# Editing an antibody Fv against a RelE/ParE family protein

The target is a RelE/ParE family plasmid stabilization system protein from Actinobacillus.

Target sequence: MLPKTIIYTPQAQRNLIEIAHNIVDFAGLESAIKVIGYIRKSVNLLAEFPEMGVQGIVKGTREIYPRRYRVVYKETEQNIIIITIMHGKRLYPR

Starting Fv: VH: EVQLVQSGAEVKKPGSSVKVSCKASGGIVDDDIYSWVRQAPGQGLEWMGGIFPILDTTNYAQKFQGRVTITADESTSTAYMELSSLRSEDTAVYYCARYDIDIGYRESWGQGTLVTVSS VL: NFMLTQPHSVSESPGKTVTISCTRSSGSITSSYVYWYQQRPGSAPTTVIYRYTERASGVPDRFSGSIDSSSNSASLTISGLKTEDEADYYCQSADKSRADLVFGGGTKLTVL

Numbering is sequential along each chain. Binder residues are marked VH or VL, and all others belong to the target.

The site includes a largely helical stretch from E18 to V35, where both antibody chains meet around F26. Basic loop residues R68, K89 and R90 pair with VH aspartates. All structures and binding effects here are computed by a model, not measured.

## 1. VH I33Y

VH I33, in CDR-H1, rests against F26 and A27. How does tyrosine fare here?

Prediction: The variant ranks lower than the starting design, which remains the reference. It cannot be placed reliably on the target, but the ring may fit this space poorly.

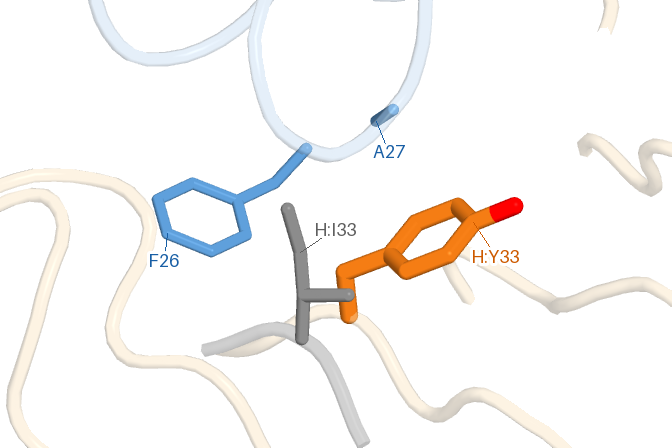
VH I33Y, with the old side chain gray, the new one orange, and target F26 and A27 blue. Each close-up shows one of several predicted models, with close polar atoms joined by dashes; the text counts only contacts that most of the models share.

## 2. VH D102E

VH D102, in CDR-H3, touches H87, makes backbone hydrogen bonds with N22 and R90, and forms a salt bridge with R90. What does a longer acid do?

Prediction: Computed binding is about unchanged, and the reference stays. Glutamate touches H87 and R90 without those polar bonds, suggesting that they are dispensable.

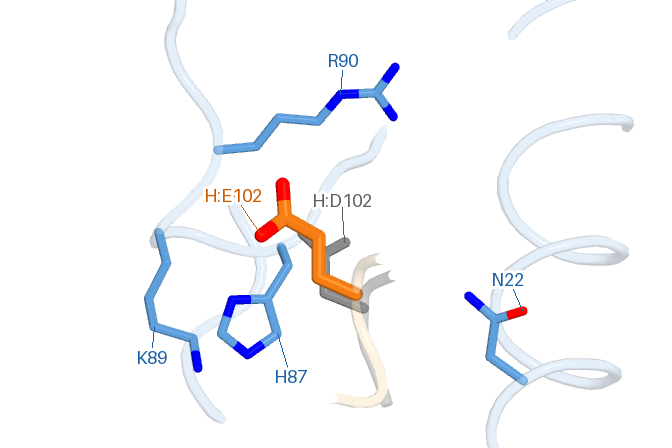
VH D102E with target N22, H87, K89 and R90.

## 3. VH L55Q

VH L55, in CDR-H2, lies along S31, K34 and V35. What happens with polar glutamine?

Prediction: Computed binding goes down sharply. The variant's placement is uncertain, but an amide probably matches V35 and the hydrocarbon stem of K34 less well than leucine.

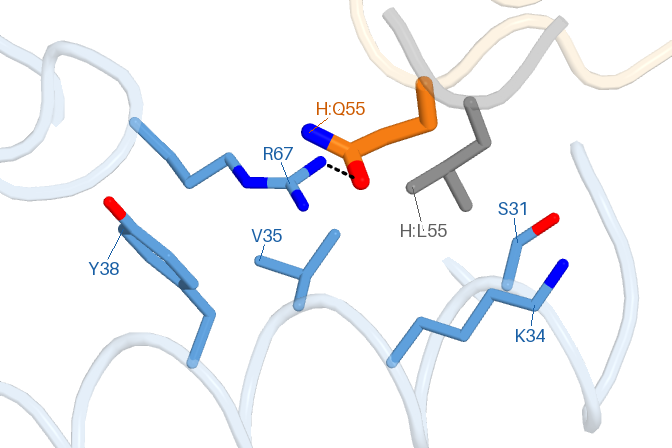
VH L55Q with target S31, K34, V35, Y38 and R67.

## 4. VL K96V

VL K96, in CDR-L3, touches V24 and shares a backbone-to-backbone hydrogen bond with L29. How does valine compare?

Prediction: The variant ranks higher and becomes the reference. Both contacts persist, so they alone do not explain the gain. A compact nonpolar side chain may suit V24 better than flexible, charged lysine.

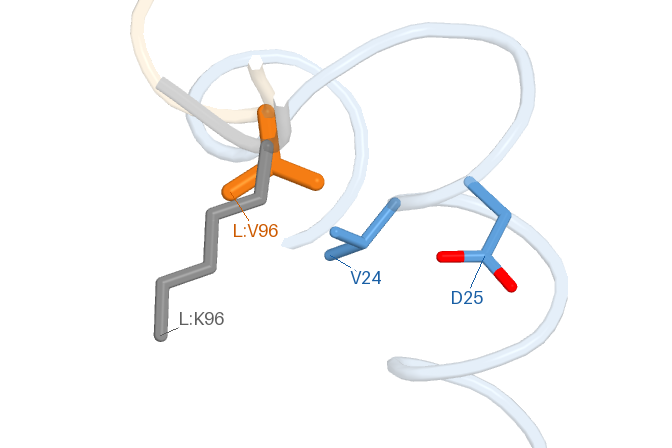
VL K96V beside target V24 and D25.

## 5. VH I101L

VH I101, in CDR-H3, meets I23 and makes a backbone hydrogen bond with N22. Does moving its branch point matter?

Prediction: There is a predicted gain, and the edit joins VL K96V in the reference. Leucine keeps both contacts and reaches H87, which VH D102 releases, while VH F52 now meets I23. Better nonpolar packing is a plausible cause.

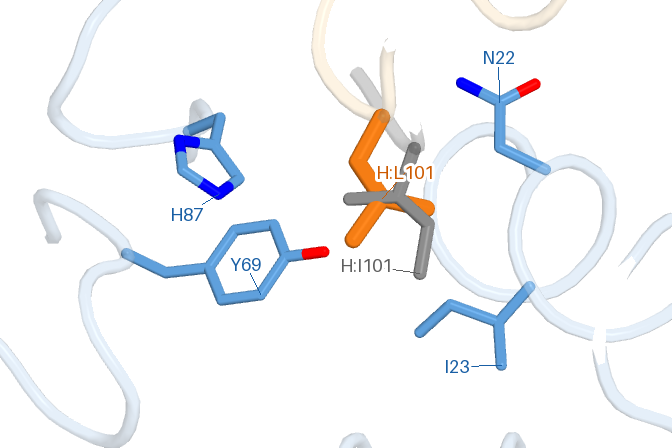
VH I101L among target N22, I23, Y69 and H87.

## 6. VH Y99V

VH Y99, in CDR-H3, sits against F26. What follows from a smaller side chain?

Prediction: Computed binding goes down. Valine still reaches F26 but probably covers less of its ring. Elsewhere, VH D31 loses its salt bridge with R68.

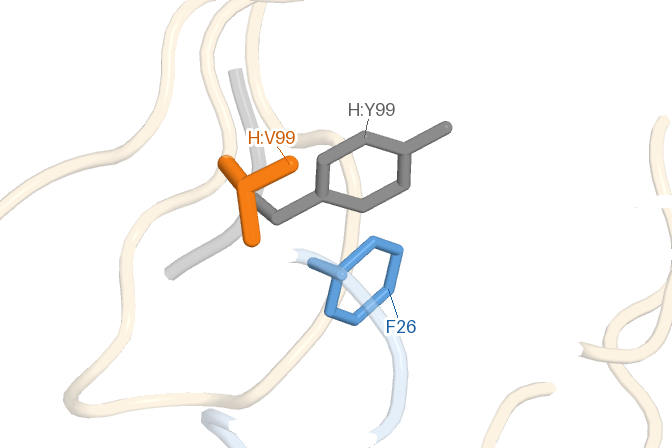
VH Y99V beside target F26.

## 7. VH I33F

VH I33 still contacts F26 and A27. How does phenylalanine, a ring with no hydroxyl, perform?

Prediction: It ranks far lower. Both contacts remain, but VH D31 loses its salt bridge with R68 and backbone hydrogen bond with H87. Accommodating a ring may displace CDR-H1.

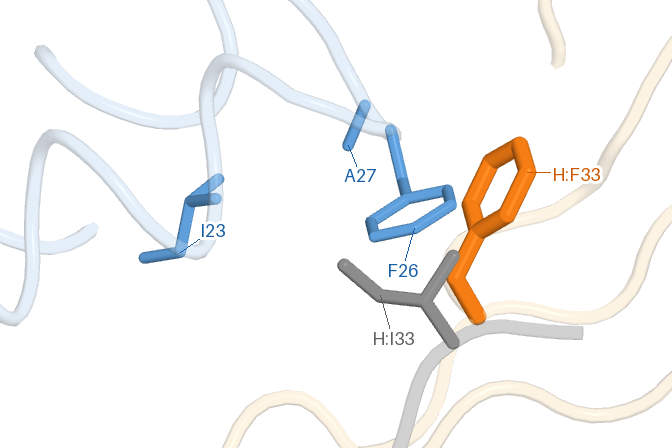
VH I33F with target I23, F26 and A27.

## 8. VL L101Y

VL L101, in CDR-L3, also leans on F26. What does tyrosine do here?

Prediction: The result is a large predicted loss, with no dependable bound arrangement. The larger, more polar side chain may crowd the space around F26.

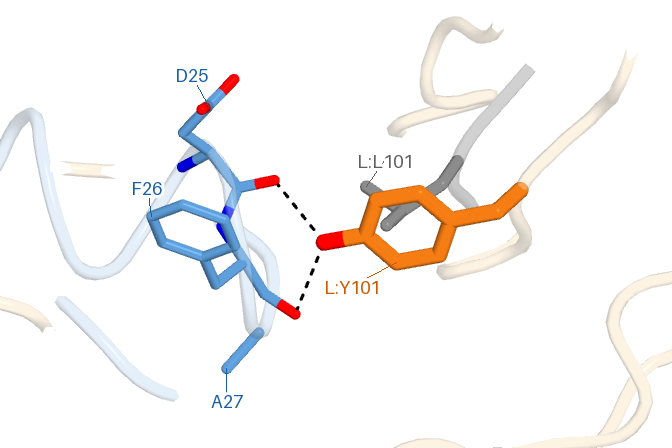
VL L101Y near target D25, F26 and A27.

## 9. VH I103K

VH I103, in CDR-H3, only grazes N22. What is the effect of a positive charge?

Prediction: The variant ranks about level and is not carried forward. Lysine finds no lasting target contact, which suggests that this position is peripheral.

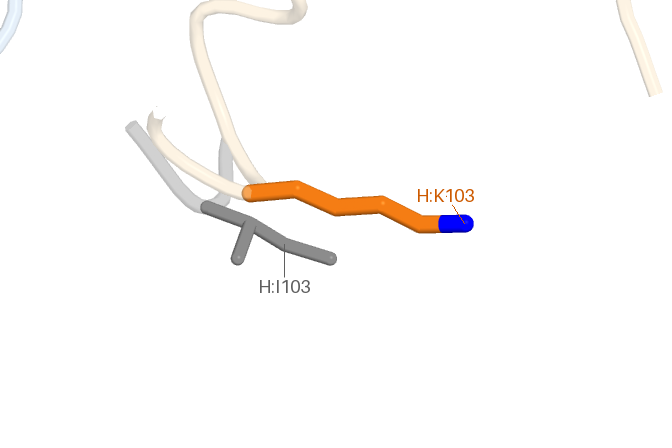
VH I103K, with no target residue near enough to draw.

## 10. VL A99S

VL A99, in CDR-L3, brushes A27 and G28. Does adding a hydroxyl matter?

Prediction: Computed binding goes far down. Serine lightly touches G28 and L29, and VH D31 loses its salt bridge with R68. These shifts hardly explain so large a loss, though room beside G28 may be scarce.

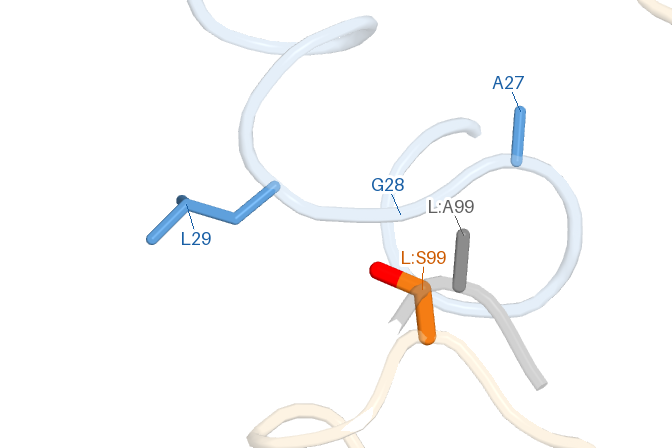
VL A99S beside target A27, G28 and L29.

## 11. VH F52L

VH F52, in CDR-H2, spans I23, A27, S31 and V35. How does leucine compare?

Prediction: The variant ranks much lower, and its position on the target is unresolved. Leucine probably cannot cover this mostly nonpolar patch as the broad ring does.

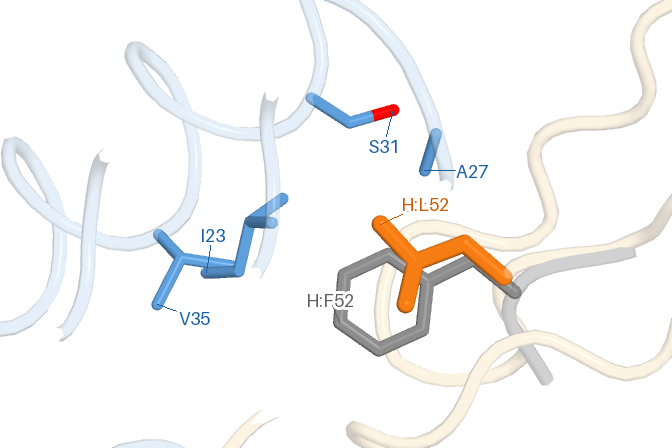
VH F52L laid onto the reference pose, with target I23, A27, S31 and V35.

## 12. VH I33L

VH I33 lies against F26 and A27. What happens with its isomer, leucine?

Prediction: A large predicted loss follows. Leucine retains both neighbours, while CDR-H3 contacts with H87 and R90 shift. Since size is unchanged, isoleucine's branching next to the backbone appears to matter.

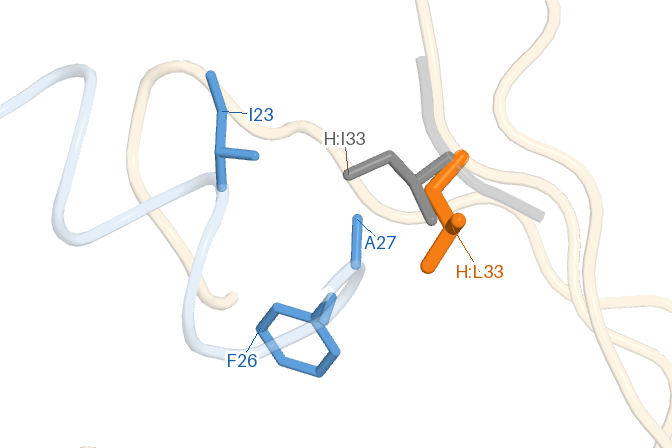
VH I33L with target I23, F26 and A27.

## 13. VH L55W

In the reference, VH L55 touches S31, K34, V35 and R67. How does tryptophan fare?

Prediction: Computed binding goes down steeply. Tryptophan meets V35, Y38 and R67 and makes a backbone hydrogen bond with K34. However, VH F52 leaves S31 and VH D100 loses its salt bridge with K89, so the bulk may disturb the wider fit.

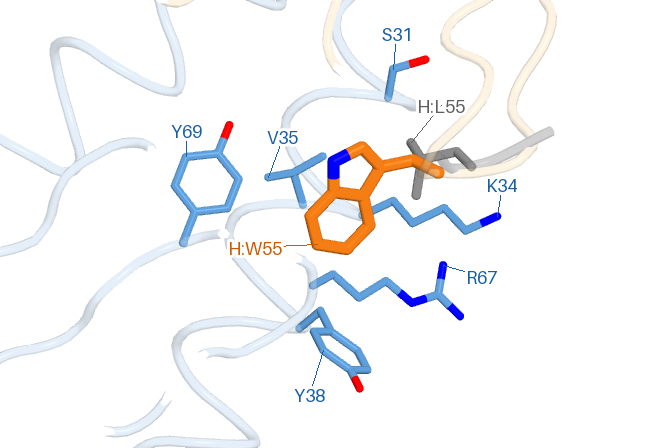
VH L55W among target S31, K34, V35, Y38, R67 and Y69.

## 14. VH Y99K

VH Y99 flanks F26. What does lysine do in its place?

Prediction: The variant ranks far lower and has no trustworthy placement. Removing the ring and putting a charge beside nonpolar F26 are both likely costs.

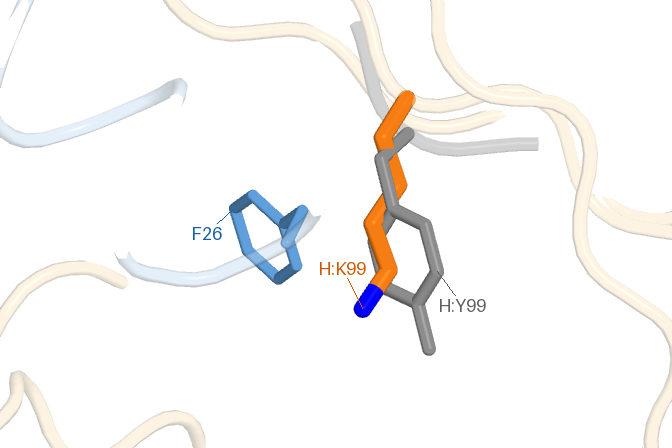
VH Y99K beside target F26.

## 15. VL A99V

VL A99 makes only glancing contact with A27 and G28. How does a larger nonpolar residue compare?

Prediction: The predicted loss is large, although valine makes fuller contact with both. Together with the serine result, this suggests that the spot tolerates little beyond a methyl group.

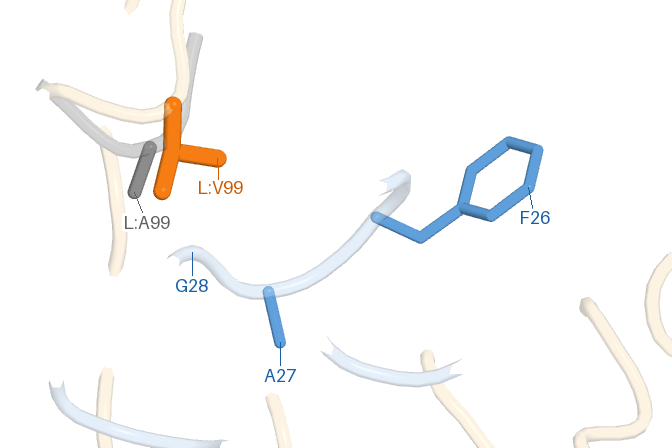
VL A99V near target F26, A27 and G28.

## 16. VL Y35N

VL Y35, in CDR-L1, rests against D25 and F26 and hydrogen-bonds to D25. What happens with asparagine, another hydrogen bond donor?

Prediction: Computed binding goes down heavily, and the bound geometry is uncertain. Asparagine is probably too short to reach D25 while covering F26.

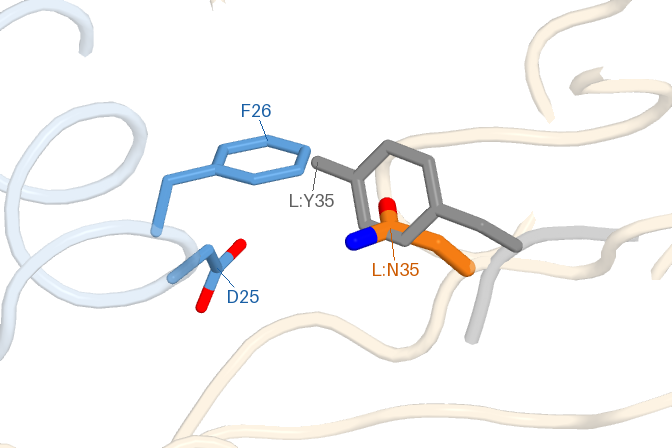
VL Y35N with target D25 and F26.

## 17. VH D100Y

VH D100, in CDR-H3, forms a salt bridge with K89. What comes of trading its charge for a ring?

Prediction: The variant ranks much lower. Tyrosine merely skims N22, and VH L101 loses its backbone hydrogen bond there. The missing charge pair and a rearranged loop may both contribute.

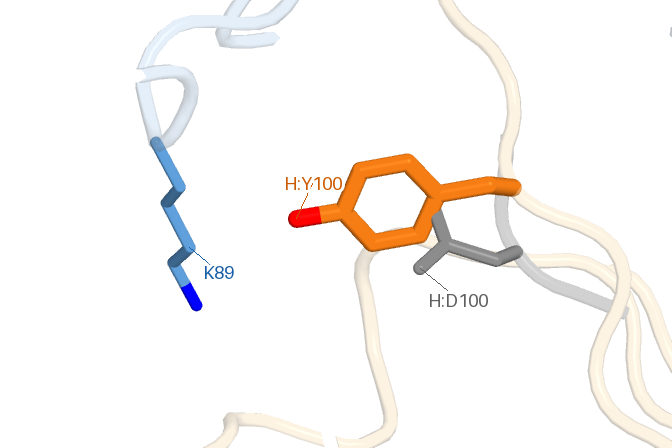
VH D100Y near target K89.

## What this target wants from a binder

The best design carries VL K96V + VH I101L. It ranks far higher than the start, and its interface is predicted with moderate confidence.

Final Fv: VH: EVQLVQSGAEVKKPGSSVKVSCKASGGIVDDDIYSWVRQAPGQGLEWMGGIFPILDTTNYAQKFQGRVTITADESTSTAYMELSSLRSEDTAVYYCARYDLDIGYRESWGQGTLVTVSS VL: NFMLTQPHSVSESPGKTVTISCTRSSGSITSSYVYWYQQRPGSAPTTVIYRYTERASGVPDRFSGSIDSSSNSASLTISGLKTEDEADYYCQSADVSRADLVFGGGTKLTVL

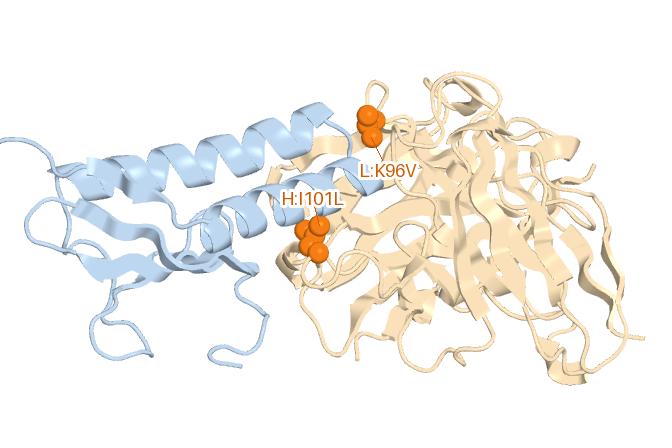
The final complex, with the target pale blue, the binder pale orange, and the side chains changed by VL K96V + VH I101L as orange spheres.

The predictions favor a closely fitted nonpolar surround for F26 and A27: branched VH I33, aromatic VH F52 and VH Y99, and aliphatic VL L101, with VL Y35 also bonding to D25. Nearby, they favor leucine at VH 55 against V35, leucine at VH 101 between I23 and H87, valine at VL 96 beside V24, and small alanine at VL 99.

The basic loops are met by acids, notably VH D100 opposite K89. VH D30, VH D31 and VH D32 also form modelled salt bridges, though no variant tests them. VH 102 tolerates glutamate, and VH 103 tolerates lysine.

The predictions argue against shrinking the contacting aromatics, putting rings in place of the fitted aliphatic residues, adding polarity at nonpolar contacts, and replacing VH D100 with a bulky neutral residue. Even modest changes of shape are disfavored at VH I33 and VL A99.